How does a nanobody grip a patch that is part greasy and part charged? This site on a DUF3617 domain-containing protein from Ponticaulis mixes valine, methionine and isoleucine with acidic side chains and stretches of loop backbone. A binder has to cover the nonpolar surface without leaving polar groups buried and unpaired. All the structures and binding effects here are computed, and they may be mistaken.

The target sequence: MRTGLLGALALVFSSTAAAQSISLTEGEWTHTRATAVHGDPEIETRTVCVTSDMSETDYTALAARFSEPLFCEPEGVTETETGASFTMNCGLGSMYRSGEGVINIQSAEAYTVEARARLNIPGSARIYSTITETATRTGDC

The starting nanobody: QVQLQESGGGLVQAGGSLRLSCAASGSDLRIPLMGWYRQAPGKQREFVAISFGKSTVYAGSVKGRFTISRDNAKNTVYLQMNSLEPEDTAVYYCNVWLGDGEYWGQGTQVTVSA

Structure prediction before any mutation:
Amino acid sequence: MRTGLLGALALVFSSTAAAQSISLTEGEWTHTRATAVHGDPEIETRTVCVTSDMSETDYTALAARFSEPLFCEPEGVTETETGASFTMNCGLGSMYRSGEGVINIQSAEAYTVEARARLNIPGSARIYSTITETATRTGDC
Amino acid sequence: QVQLQESGGGLVQAGGSLRLSCAASGSDLRIPLMGWYRQAPGKQREFVAISFGKSTVYAGSVKGRFTISRDNAKNTVYLQMNSLEPEDTAVYYCNVWLGDGEYWGQGTQVTVSA
Repeated sequence: MRTGLLGALALVFSSTAAAQSISLTEGEWTHTRATAVHGDPEIETRTVCVTSDMSETDYTALAARFSEPLFCEPEGVTETETGASFTMNCGLGSMYRSGEGVINIQSAEAYTVEARARLNIPGSARIYSTITETATRTGDC
Repeated sequence: QVQLQESGGGLVQAGGSLRLSCAASGSDLRIPLMGWYRQAPGKQREFVAISFGKSTVYAGSVKGRFTISRDNAKNTVYLQMNSLEPEDTAVYYCNVWLGDGEYWGQGTQVTVSA
């Protein structure tokens, strides 16, 4: 007699209406990325124009933009009180194997990403790079 | 396509020095990660030293004796090996990372005699 399936598992669904959408102010944004294993970081700066169709975004998109230049993709994005945490897995061609990061939103005009990523070097002890990025609105396009 | 040319290996007496070079051919190369690995007979390839941006990292067995450096204008990484011991005998491999993948040299033999 097989009529006991209802009682255990079918009845509890976690629904998560995660508030991952964020609004960034339109304009010229300056991104400054600092990368180091130890010692003085290498600094790279770039600008991008955030237009109206780009200003509504979410944490998955922010994590993906951070991860893409590393040849990595975010895999788990979890909202925090001030932003999100994420992990990233890296492609076979990446100098990294994996990483993790935290996005912190300061305002509609500023956020940071703080991450560390494991270098993809053969047979070695685990060596990590620290990668931090600041993103701030610095003007009009 | 990138090719790596290693040089500087050879036979040296214990306590001696050698300097290895590895040049990556190609124009306008930015090489974020360059390094040296070694493989002794019957052993697995092991990490020796890496240069990553302004950072350098060494295996514990070579720290203080070996120095990695790079000349970005020439896309060349160097390994200065001082106070060589017979246990340093191995084939030394240059490894570079170019954003589109990992590249290895053919290896250069270093033999340290007692």

Residues are numbered sequentially along each chain, without an antibody numbering scheme. At the start, the nanobody's CDR2 loop lies against target residues including Val37 and His38, CDR1 and CDR3 meet at target Met95, and the framework rests on target Pro122 and Ile127. Every substitution is in the nanobody, and each variant is compared with its parent, the best design so far.

## Position 57

What happens when Val57 in CDR2 changes to Gln? The variant ranks far worse. The valine lightly touches target Val37, His38 and Ile127, while the glutamine variant has no reliable pose. A longer, polar side chain may be a poor match for these mostly nonpolar neighbors.

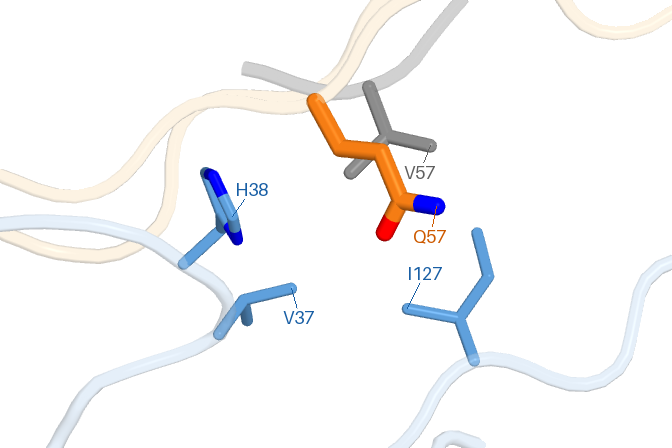
Val57 to Gln near target Val37, His38 and Ile127, with the old side chain in gray, the new one in orange and the target's residues in blue. In every panel, a dashed line is a polar contact in that particular model; the discussion ignores those that don't recur across predictions.

## Proline at 53

How does Gly53 to Pro fare in the same loop? It is predicted to diminish binding sharply. The glycine only grazes target Glu42, and with proline the complex cannot be placed with confidence. Proline restricts the backbone, so it may distort CDR2.

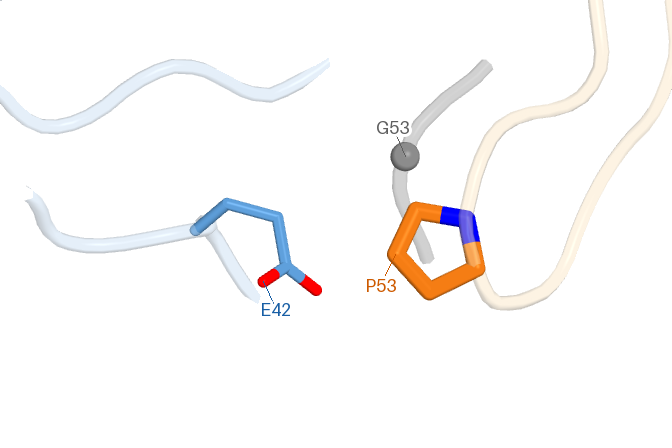
Gly53 to Pro beside target Glu42.

## Tyrosine at 53

And Gly53 to Tyr? This ranks far better and becomes the parent. Where glycine offered almost nothing, the ring packs against target Thr35, Glu42 and Met95, probably filling an empty space. The nanobody's Arg30 also gains a salt bridge to target Glu42, and its Trp97 a hydrogen bond to the backbone of target Asn120.

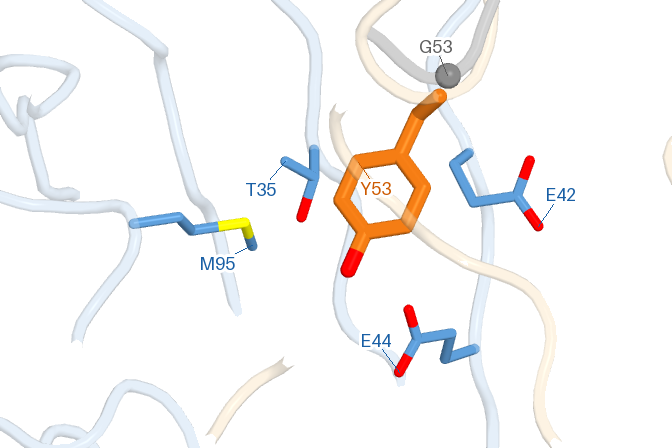
Gly53 to Tyr among target Thr35, Glu42, Glu44 and Met95.

## Positions 53, 54 and 100

What comes of combining Tyr53 to Phe, Lys54 to Tyr and Asp100 to Asn? The variant ranks worse. The ring at 53 loses target Met95, and residue 54 trades target Asp40 for Pro41 and Glu42. In CDR3, Asn100 packs on target Phe71 and Gly93 and hydrogen bonds to the Ser94 backbone, but Trp97 loses its backbone bond. Removing a positive charge beside Asp40 may contribute, though the three effects cannot be separated.

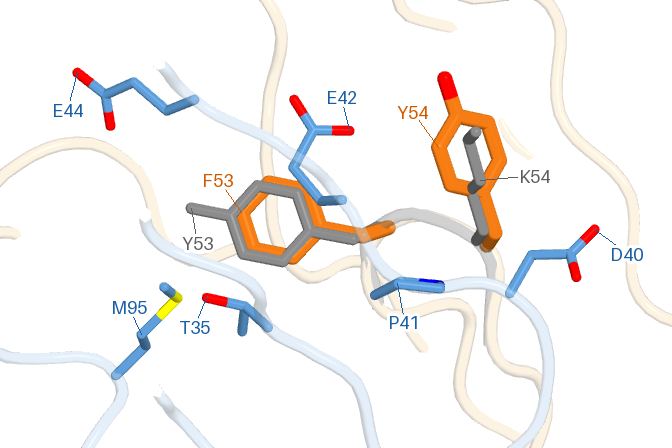
Tyr53 to Phe and Lys54 to Tyr near target Thr35, Asp40, Pro41, Glu42 and Met95.

## Positions 54, 55 and 102

How about Lys54 to Tyr with Ser55 to Met and Glu102 to Phe? Predicted binding drops steeply. Ser55 hydrogen bonds to the backbone of target Val37 and His38, whereas methionine can only pack there. Tyr54 leaves target Asp40, and Tyr53 comes away from target Thr35 and Met95. Phe102 reaches target Asn120, but that seems little compensation for a disturbed CDR2.

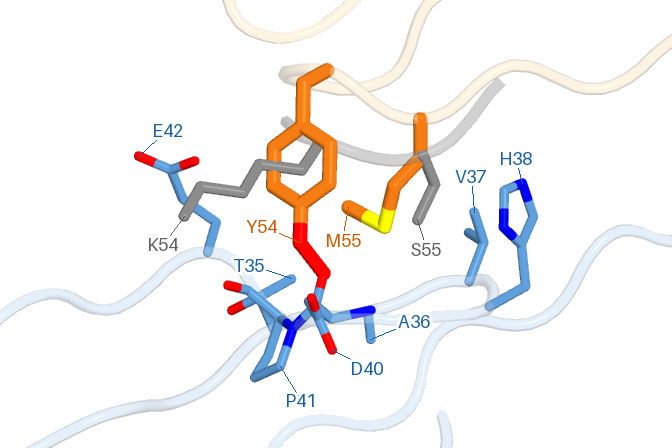
Ser55 to Met and Lys54 to Tyr near target Val37, His38, Asp40 and Glu42.

## Positions 54, 100 and 101

What do Lys54 to Arg, Asp100 to Arg and Gly101 to Ser do together? They are predicted to boost binding, and all three carry forward. Arg54 keeps the lysine's contact with target Asp40. Arg100 packs on target Phe71 and Gly93, where aspartate only brushed Gly93, and Ser101 makes no lasting contact. Added packing and a more positive charge near an acidic site are plausible reasons, but no single substitution can claim the gain.

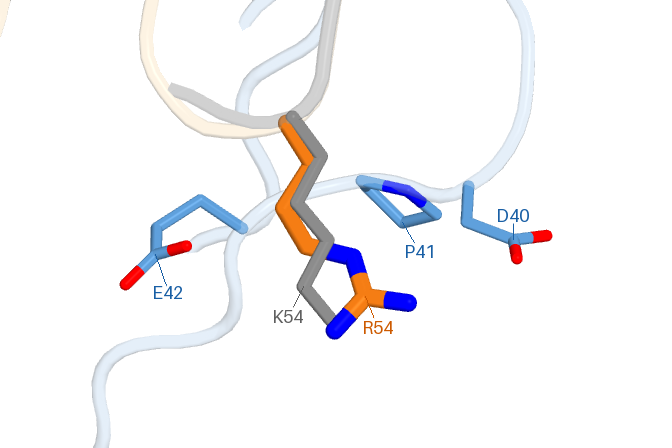
Lys54 to Arg beside target Asp40, Pro41 and Glu42.

## Positions 30, 52 and 97

What follows from Arg30 to Leu, Phe52 to Pro and Trp97 to Gln? The variant ranks far worse. The salt bridge to target Glu42 disappears. Phe52 spans target Thr35, Val37, Met95, Tyr96, Leu119 and Ser129, of which proline keeps only Met95. Gln97 sits on target Asn120 and Pro122, away from the Gly93 to Met95 stretch that tryptophan covered. The whole pose shifts, perhaps because two large rings go at once.

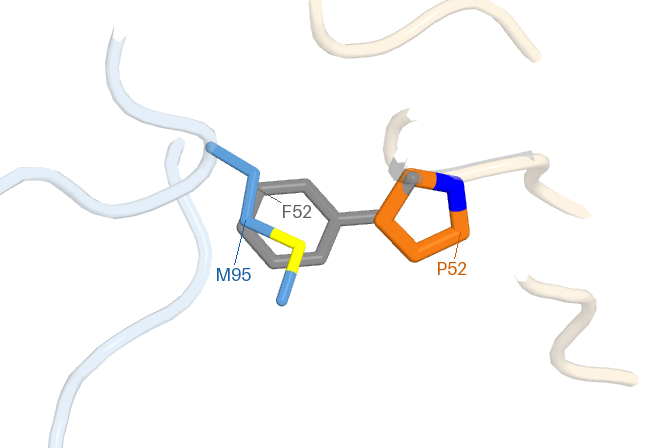
Phe52 to Pro near target Met95, with the old binder laid onto the new pose.

## Alanine at 55

What does Ser55 to Ala do on its own? It ranks worse. Alanine still packs on target Val37, but the hydrogen bonds to the Val37 and His38 backbone are gone, as is the bond from the nanobody's Thr56 to His38. Only a hydroxyl has been removed, which suggests that it helps fasten CDR2 to the target.

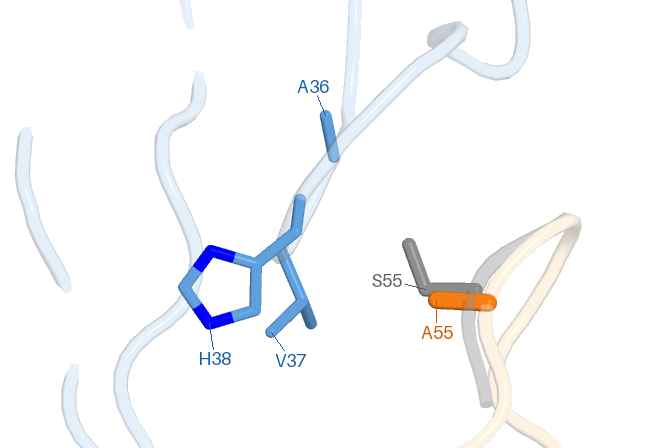
Ser55 to Ala beside target Ala36, Val37 and His38.

## Position 52

How does the site respond to Phe52 to Arg? Binding is predicted to diminish greatly. Arginine retains target Thr35 and Val37 and hydrogen bonds to Tyr96, but gives up Met95, Leu119 and Ser129. The nanobody's Ile50 and Tyr53 lose packing too. A charged, flexible chain is probably a poor substitute for a flat ring on this largely nonpolar surface.

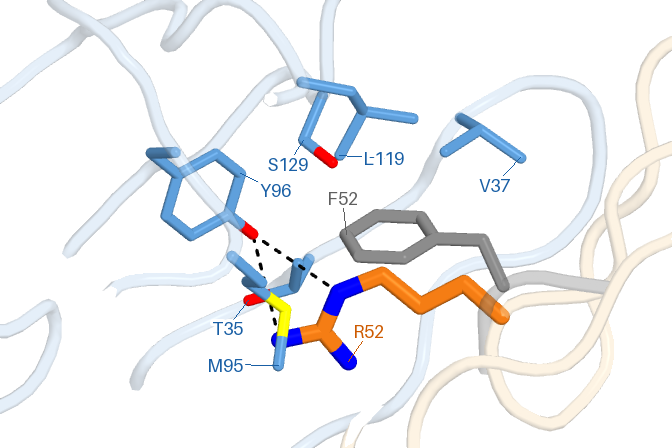
Phe52 to Arg among target Thr35, Val37, Met95, Tyr96, Leu119 and Ser129.

## Phenylalanine at 53

What about Tyr53 to Phe alone? It ranks about the same, and the parent keeps its tyrosine. Both rings pack on target Thr35, Glu42 and Met95, so the hydroxyl appears dispensable. This hints that the earlier decline involving Phe53 came from the accompanying substitutions or their combination.

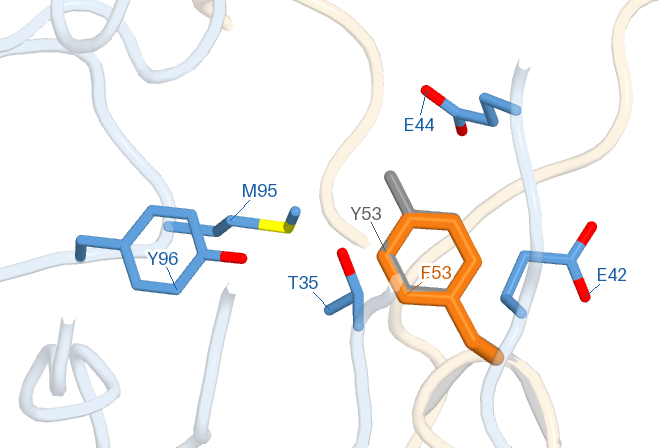
Tyr53 to Phe near target Thr35, Glu42 and Met95.

## Position 56

Does Thr56 to Ser make a difference? Predicted binding is essentially unchanged, and threonine stays. Either residue hydrogen bonds to target His38 through its own backbone, which likely explains why the methyl group matters so little.

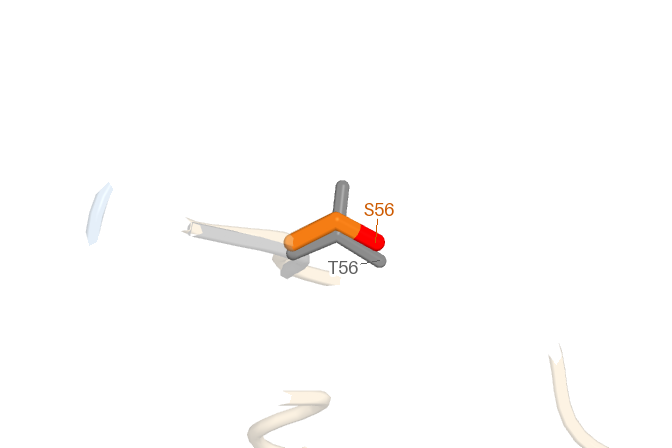
Thr56 to Ser, with no target residue close enough to be drawn.

## Positions 28, 53 and 100

Where do Asp28 to Thr, Tyr53 to Gly and Arg100 to Ser lead? This variant ranks far worse. Residue 28 has no stable target contact in either form, and Ser100 still packs on target Phe71 and Gly93. Gly53, however, loses target Thr35 and Met95 and merely skims Glu42. The missing ring is the likeliest cause, given its large effect when added alone.

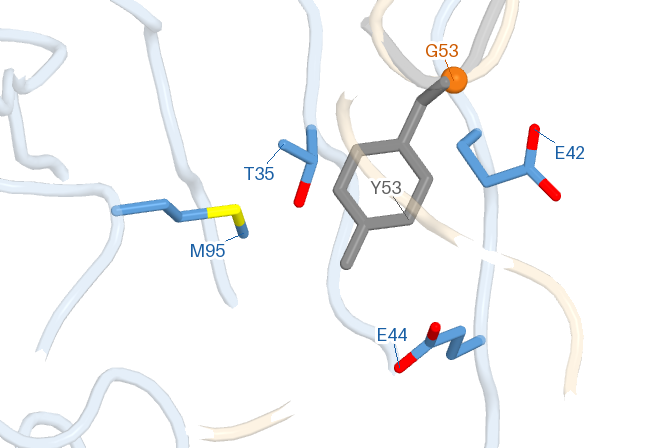
Tyr53 to Gly near target Thr35, Glu42, Glu44 and Met95.

## Leucine at 55

What is the effect of Ser55 to Leu? It is predicted to diminish binding severely, and no dependable pose emerges. Leucine cannot make serine's side-chain hydrogen bonds to the backbone of target Val37 and His38. Since alanine costs less, bulk probably adds a penalty of its own.

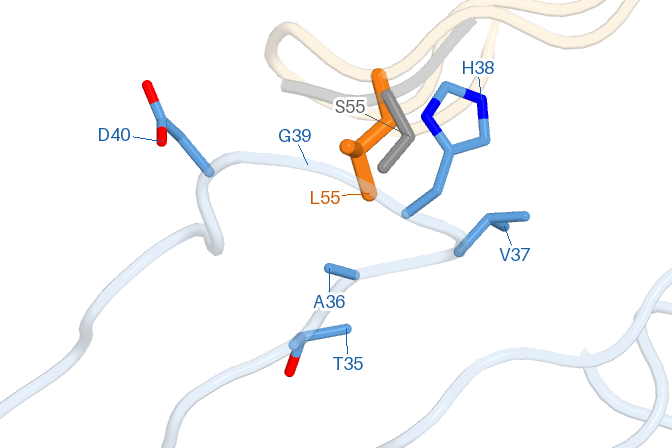
Ser55 to Leu near target Ala36, Val37 and His38, with the variant laid onto the parent's pose.

## Positions 50, 55 and 57

How do Ile50 to Leu, Ser55 to Met and Val57 to Ile work as a set? They rank far worse. Isoleucine's packing on target Ile121 and Ile127 fades to light contact with Leu50, and Ile57 keeps target Val37 but loses Ile127. Met55 again forfeits the hydrogen bonds to the target backbone. That loss may be enough, although the shapes of the two aliphatic side chains could also count.

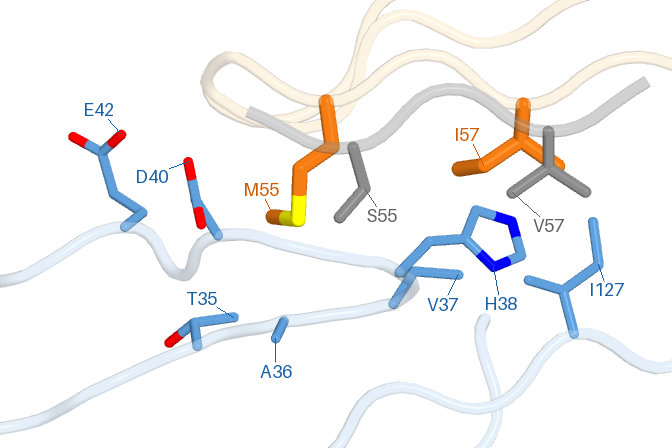
Ser55 to Met and Val57 to Ile near target Ala36, Val37, His38 and Ile127.

## Positions 30, 50 and 99

What results from Arg30 to Met, Ile50 to Ala and Gly99 to Asn? The variant ranks worse. Met30 cannot form the salt bridge to target Glu42, and Ala50 loses target Ile127 and hardly reaches Ile121. Asn99, like glycine, makes only faint contact. The framework's Phe47 and Trp104 also shed packing, so the cost may be spread across the interface.

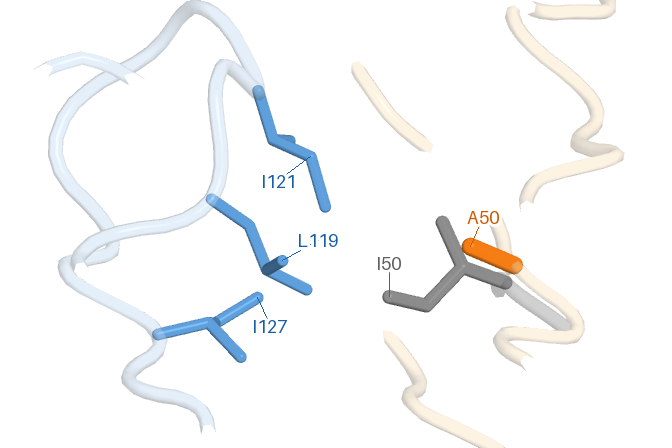
Ile50 to Ala near target Leu119, Ile121 and Ile127.

## Positions 55, 56 and 100

What happens with Ser55 to Thr, Thr56 to Val and Arg100 to His? Predicted binding falls a long way. Yet Thr55 keeps the hydrogen bonds to the backbone of target Val37 and His38, and Val56 keeps its backbone bond to His38. His100 holds target Phe71 and loses Gly93. These modest contact changes do not explain so large a drop.

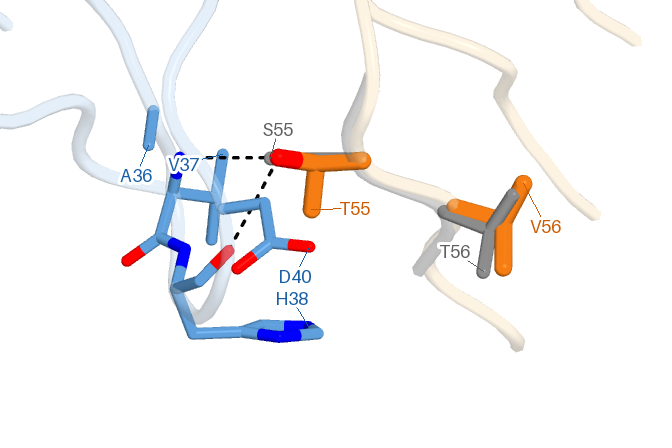
Ser55 to Thr and Thr56 to Val near target Ala36, Val37, His38 and Asp40.

## What the target asks of a binder

The best design carries Gly53 to Tyr, Lys54 to Arg, Asp100 to Arg and Gly101 to Ser. It ranks far better than the start, and its interface is predicted with confidence.

Its sequence: QVQLQESGGGLVQAGGSLRLSCAASGSDLRIPLMGWYRQAPGKQREFVAISFYRSTVYAGSVKGRFTISRDNAKNTVYLQMNSLEPEDTAVYYCNVWLGRSEYWGQGTQVTVSA

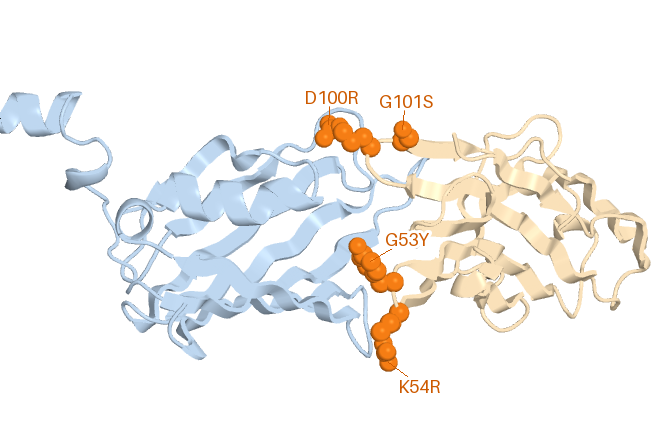
The final complex, with the target in pale blue, the nanobody in pale orange and the side chains that differ from the start as orange spheres.

The predictions favor an interface centered on CDR2. They call for Phe52 on the surface around target Val37, Met95 and Leu119, a Tyr or Phe ring at 53 against target Thr35, Glu42 and Met95, and a small Ser55 bonded to the backbone of target Val37 and His38. Val57 suits the nonpolar edge, while position 56 acts through its backbone and accepts Thr or Ser.

With less certainty, since these positions changed only in combinations, the predictions favor Ile50 on target Ile121 and Ile127, Trp97 across target Gly93 to Met95, and Arg100 beside target Phe71. The same goes for positive side chains at 30 and 54, facing target Glu42 and Asp40.

They argue against arginine at 52, glycine or proline at 53, glutamine at 57, and losing the hydroxyl at 55, especially to a bulky side chain.